The target is a NERD domain-containing protein from Clostridia; NERD stands for nuclease-related domain, and the sequence used here may be only one domain of the protein.

Target sequence: MISILFLILIFIWFYKKRTSYNPYDISLSHSSYYECAFCREEKCTEEVLRILEPVAGHKRILKNVFLQGEKDGRAGADVVMIHESGIYVIHSANLEGVIAGNPQGRYWKQTFREGWLLACRNYLYNPFLENKKILDVMQWEFRDMPWLPYYSFAVFGNRGVLLTSGWMGENCFSLPVHALSSVVADVFRYNRRFLKEQDIERIYERMKNTLHS

The binding site joined two surfaces. One was the greasy face of an N-terminal helix, with L5, I8, F11 and I12 leading to Y15 and K16. The other was a group of strands carrying V98, A100, K109, T111, R113, A119 and R121, bordered by loops containing P23, Y24, L117 and V161.

The binder was a 65-residue miniprotein whose two main helices both faced the target.

Starting design: MSKKEIEKEAIKLFKEYIKLAAEFMELMEKLKKNPDNYKTYLRLDDIEDKMYEVFLKMEKLAKEA

The two are predicted to dock like this:
């Protein structure tokens, strides 16, 4: 006969083993935390690319754009789209559970279940703060074009529920991946013809030489 | 506390945790169906905190045993 106290001790051990909650472990890199905690299927980057490909207007798309000299050469943005309407910097993730957070907060919260009994919590670095790093580099690089609009997108796959969606202030958008095409179409509708094809190609080549490494 | 009293309290705490876990699961499904329901999210957050509080009580009790 197994003691009730022994079962409770097993539950406590299991709980501690499975609920790895430490905000200090996630403070330095959103990408590193995702890769470490949940592995590889946290990509909706390929779905983003598929959705963006048929978007109207001339465009060029860069995948996995890196900041030069940053830690391990990890991407500063998952996707960059240079479009007639401006430059889109896109962070993508495909997390289970519920994603919620203050758009201005440093961290957003992911709440999910493990099995029937465990309520688990992870924190992710605010994707707009992550995007801001590479946006600052781009705005400095392209300071000869101060009229150039930039858009910051946080796109979440369909595995989870996003509570912080829609327009998050000036040119910042948090959305589920299935809404991406309509949001981009709306941005284009109100921001037509900022860039001609020649300008897009020139920006693309400059960006490849400056940010790509 | 006697060993028997500790076991009785442990069972009570575990039953409380199971009730909270069942409600947590229900709220997660409700949010899946209606992600605009911020009141449900606040309740989910409250239930999660209560589950953690019950866990801490179980941990303290186990340490006393």

In helix 1, I6, I11 and F14 lay against the target's helix, while F24, M28 and L31 reached its strands. In helix 2, F55 and M58 met the target's helix, and D45, E48 and D49 placed negative charge near target K109 and R121. Structures and outcomes alike were computed; nothing here was measured in a laboratory. Each candidate was compared with the current lead, which at first was the starting design.

The first candidate carried L44N, a change in the middle of helix 2. When it was applied, predicted binding weakened, and the starting design stayed the current lead. Binder L44 had only grazed target T111, and N44 did the same, so the contacts do not explain the loss. One possibility is that a polar amide suited these mostly apolar surroundings less well than leucine.

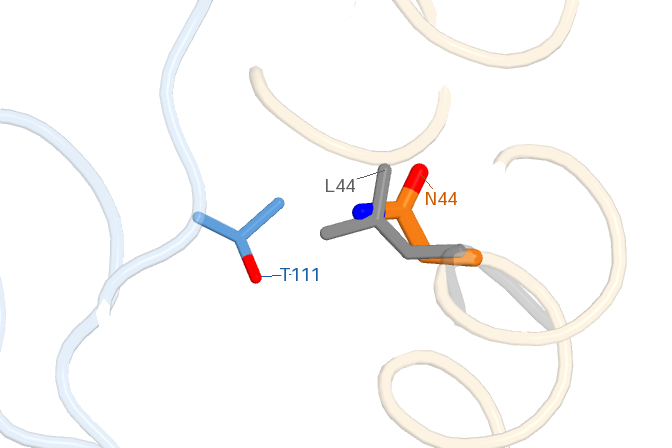
L44N on the binder, with target residue T111; the old side chain is gray, the new one orange and the target blue. Each close-up shows one of several predicted models, with close polar atoms joined by dashes; the text follows the consensus of the predictions, so the two can differ.

Next came I11R, on helix 1. Predicted affinity: parity, so the change was not carried forward. Binder I11 packed against target I4, and R11 still did, probably through the carbon-rich part of its long side chain. Elsewhere, binder M28 lost its packing on target R113, with no net cost in the prediction.

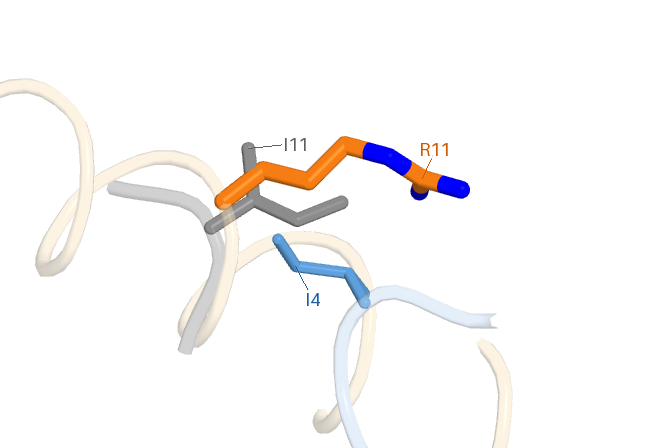
I11R on the binder, with target residue I4.

The following candidate carried E48D, on helix 2. Set against the current lead, this variant was predicted to bind far weaker, and it was dropped. Binder E48 had packed on target R121 and formed a salt bridge with it. The model gave no dependable placement for D48, so its new contacts cannot be read. Aspartate keeps the negative charge but is shorter, which may have left it poorly suited to this position.

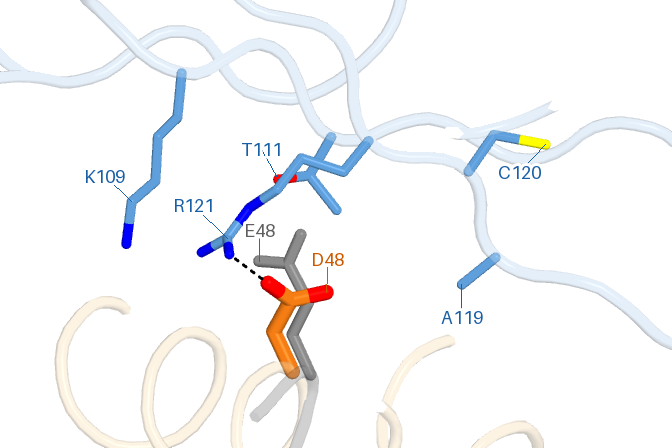
E48D on the binder, with target residues K109, T111, A119, C120 and R121.

M28W changed a helix 1 residue facing the strands. With it in place, binding was predicted to weaken, and the current lead stood. Binder M28 had packed on target V98 and R113; W28 touched both and added G97, T111 and F112. Binder A10, E48 and A65 also gained contacts. More contact did not mean better predicted binding here, perhaps because the bulky tryptophan fitted only at some cost to its surroundings.

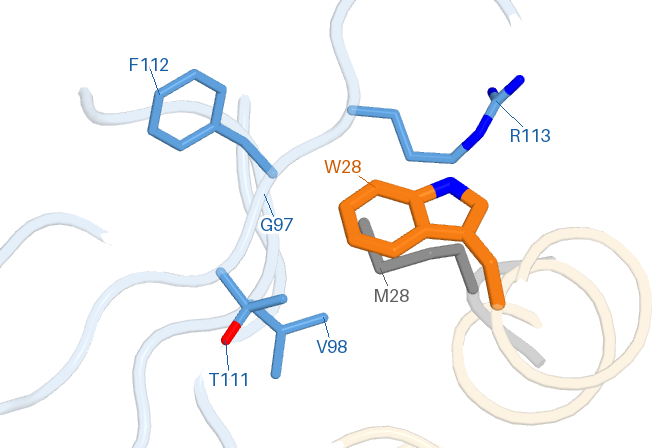
M28W on the binder, with target residues G97, V98, T111, F112 and R113.

A65R altered the binder's final residue, in the loose tail after helix 2. Predicted affinity: parity, and the change was not kept. A65 had only brushed target L5, whereas R65 packed on target L9. Binder M28 again lost its packing on R113. A positively charged side chain beside a leucine has little polar partnership to offer, which may be why the new contact brought no predicted gain.

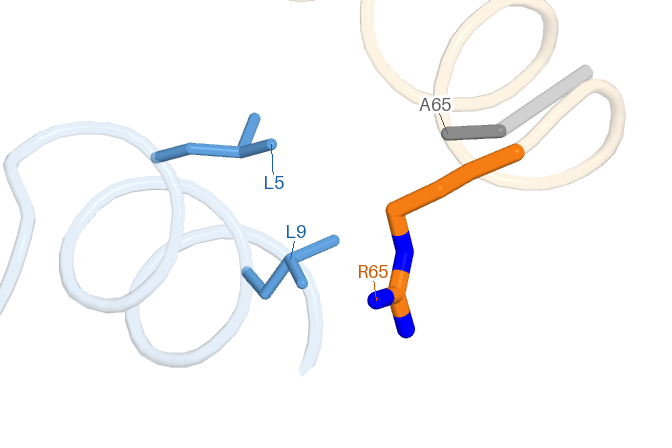
A65R on the binder, with target residues L5 and L9.

I11V returned to the helix 1 position facing target I4. The variant and the current lead were predicted to bind equally well, so the lead did not move. V11 kept the packing on I4 despite being smaller. Binder I18 lost its contact with target L117, and M28 lost R113 once more. With both valine and arginine predicted to match isoleucine, this position appeared tolerant.

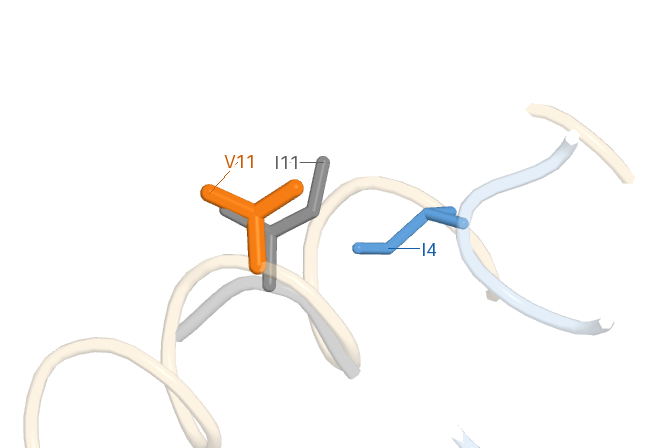
I11V on the binder, with target residue I4.

M28Q put a polar side chain at the helix 1 position that had packed on target V98 and R113. When this change was applied, predicted binding weakened by a large margin, and the candidate was set aside. No reliable placement emerged for Q28, so its contacts are uncertain. Glutamine is similar in length to methionine but polar, so the loss plausibly reflects the cost of placing an amide where an apolar side chain had been.

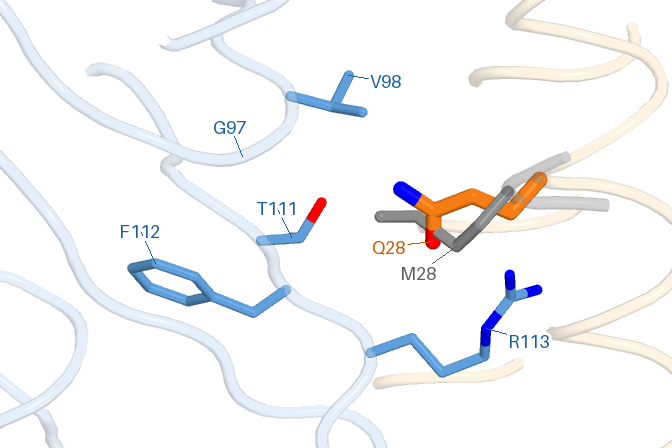
M28Q on the binder, with target residues G97, V98, T111, F112 and R113.

L31V lay one helical turn further along helix 1. Predicted affinity: gain. The candidate became the current lead, and V31 was carried forward. Both the old leucine and the new valine packed on target V98, and no other contact changed, so the contacts do not account for the improvement. A slightly smaller apolar side chain may simply have fitted better against that valine.

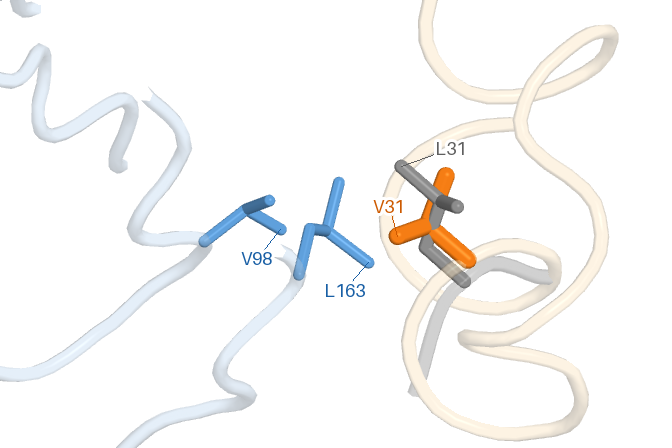
L31V on the binder, with target residues V98 and L163.

A10G, now tested alongside V31, removed a methyl group from helix 1. This variant was predicted to bind about as well as the current lead, and it was not adopted. A10 had lightly touched target L5 and I8; G10 lightly touched I4 and I8. Binder I6 and E7 both lost their packing on L5. Glycine generally makes helices more flexible, but no net penalty appeared in the prediction.

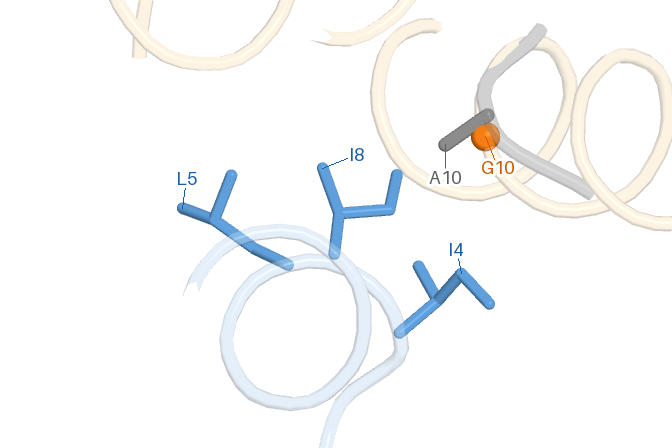
A10G on the binder, with target residues I4, L5 and I8.

E48L replaced the acid on helix 2 with an apolar side chain. With this change, predicted binding strengthened, and L48 joined V31 in the current lead. The salt bridge between binder E48 and target R121 was gone, but L48 still packed on R121 and added P23, A119 and C120. Nearby, binder D49 gained packing on Y24 and Y52 gained N22, while Y41 lost a hydrogen bond to K109. The likely reason is that leucine suited the apolar parts of this surface better than a charge did.

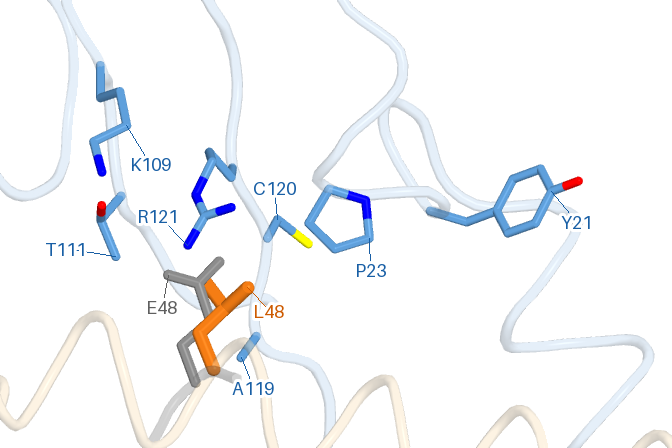
E48L on the binder, with target residues Y21, P23, K109, T111, A119, C120 and R121.

E29D shortened an acidic side chain on helix 1. Predicted affinity: parity, so E29 stayed. In the current lead, E29 formed a salt bridge with target R113; D29 held no lasting contact with the target. The shorter side chain probably could not maintain the pairing, and its loss made no clear difference, which suggests that this salt bridge contributed little to predicted binding.

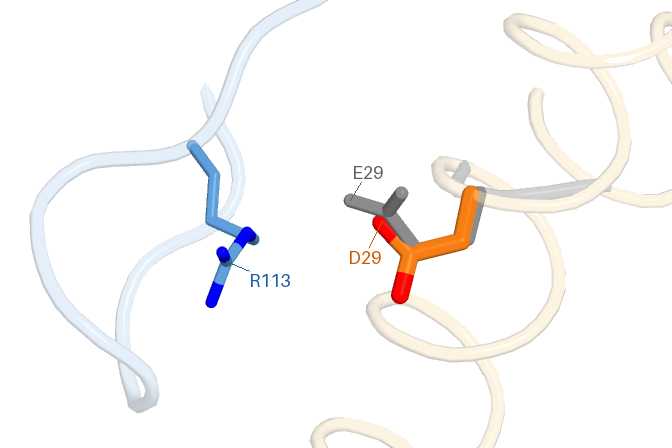
E29D on the binder, with target residue R113.

F55V trimmed an aromatic residue on helix 2. Compared with the current lead, the variant was predicted to bind weaker, and F55 was retained. F55 had packed on target I12, Y15 and K16, but V55 reached only Y15. Binder F14 also lost I8, E7 lost L5 and L48 lost P23, despite small gains at A10, D45 and A65. Valine's smaller size offers a plain explanation for the reduced contact at position 55.

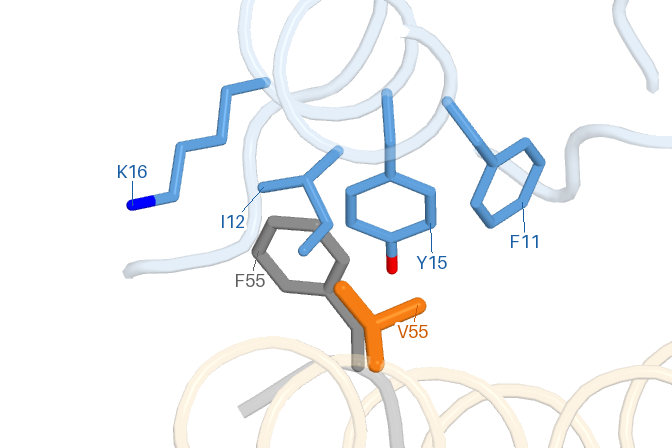
F55V on the binder, with target residues F11, I12, Y15 and K16.

M58L exchanged one apolar side chain for another, one turn further along helix 2. When it was applied, predicted binding persisted unchanged, and M58 remained. M58 had packed on target F11; L58 made only light contact with I8, F11 and I12, and binder I6 lost L5. Both side chains are apolar and similar in size, which may be why the exchange was tolerated.

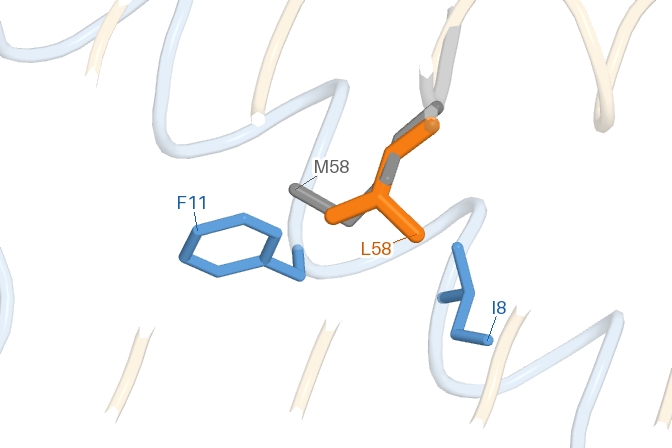
M58L on the binder, with target residues I8 and F11.

F14Y added a hydroxyl group to a helix 1 aromatic. Predicted affinity: loss, and the current lead was unchanged. F14 had packed on target I8 and F11, but Y14 kept no stable contact with the target. On helix 2, binder L48 lost P23 and D49 lost Y24, while E7, D45 and A65 made small gains. A polar hydroxyl beside such greasy neighbors is a reasonable suspect.

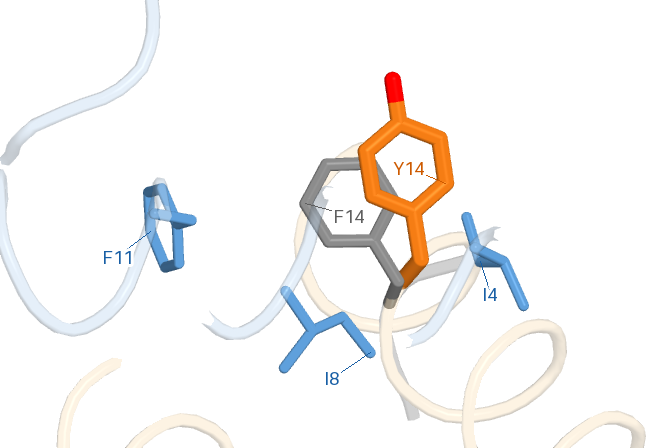
F14Y on the binder, with target residues I4, I8 and F11.

L48D restored a negative charge at the helix 2 position then held by leucine. This variant was predicted to bind far weaker than the current lead, and L48 stayed. D48 did pack on target R121 and form a salt bridge with it, but contact with P23, A119 and C120 disappeared. Several helix 1 contacts with the target's helix also shifted. The salt bridge evidently did not make up, in the prediction, for the lost apolar packing.

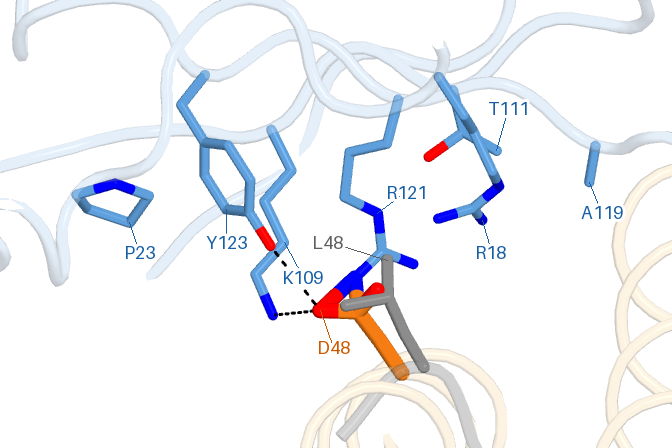
L48D on the binder, with target residues R18, P23, K109, T111, A119, R121 and Y123.

Y52F removed a hydroxyl group from helix 2. The two were predicted to bind the same, so the change was not carried forward. Y52 had packed on target Y15, N22, P23 and Y24, and F52 kept all four contacts. The aromatic ring common to both side chains probably supplied most of what mattered here, with the hydroxyl adding little.

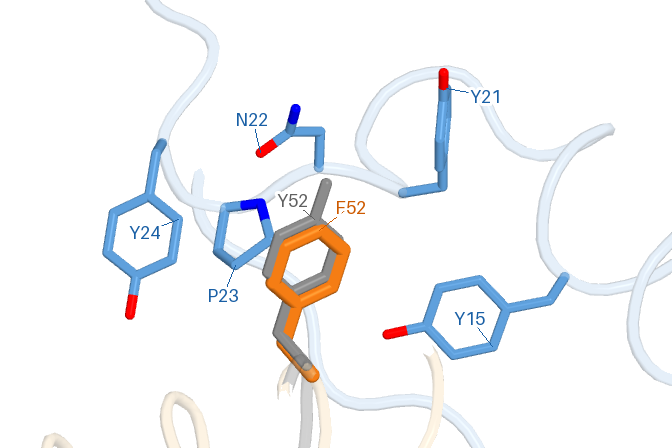
Y52F on the binder, with target residues Y15, Y21, N22, P23 and Y24.

F14M replaced the helix 1 aromatic with a flexible apolar side chain. When it was applied, predicted binding held level, and F14 was kept. M14 packed on target I8 and F11, just as F14 had. Binder E7 and A10 gained contact with I4, while I18 lost L117. Beside the tyrosine result, this suggests that the position needs an apolar side chain more than it needs an aromatic ring.

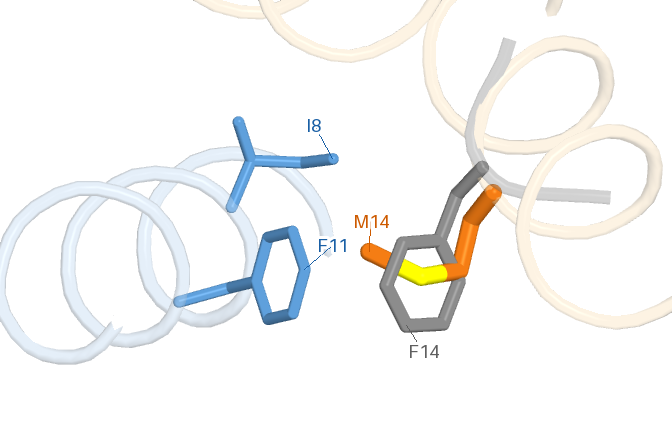
F14M on the binder, with target residues I8 and F11.

The best design overall was therefore the starting sequence with two changes, L31V and E48L. It was predicted to bind better than the start, and its modelled interface was confident.

Final design: MSKKEIEKEAIKLFKEYIKLAAEFMELMEKVKKNPDNYKTYLRLDDILDKMYEVFLKMEKLAKEA

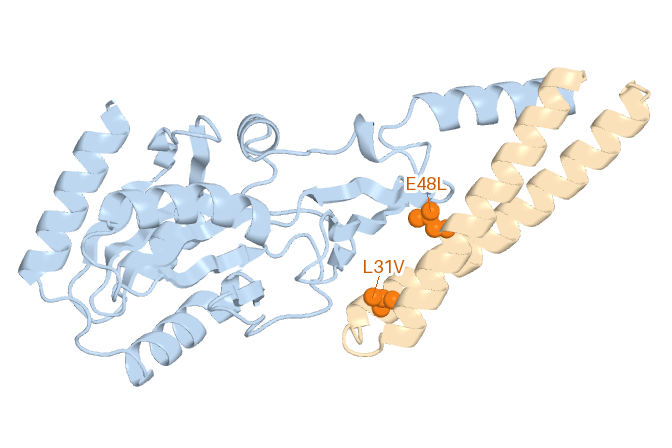
The whole final complex, with the target in pale blue, the binder in pale orange and the side chains that differ from the start as orange spheres.

Taken together, the predictions favor a binder that covers this target with well-fitted apolar side chains and uses charge sparingly. Against the target's N-terminal helix, position 14 should be apolar: phenylalanine and methionine were level, while tyrosine was worse. Position 55 favors the broad ring of phenylalanine over valine. Position 58 accepted methionine or leucine, and position 11 accepted isoleucine, valine or even arginine, so neither looks demanding among the side chains tested.

Against the strands, position 28 favors methionine, with tryptophan worse and glutamine far worse. Position 31 favors valine over leucine beside target V98, though the contacts do not show why. Position 48 gave the clearest lesson: leucine, reaching P23, A119, C120 and R121, was favored over glutamate, and aspartate was far worse whether it replaced glutamate or leucine. At position 44, leucine was favored over asparagine, again without a clear cause in the contacts. Position 52 appears to need an aromatic ring, but not necessarily a hydroxyl, although no non-aromatic side chain was tested there.

The things to avoid are polar groups in the apolar patches, extra bulk at position 28, and the assumption that a salt bridge or a longer list of contacts must improve binding. D45, D49 and E59 still pair with basic target residues in the final model, but they were never varied, so their value remains untested.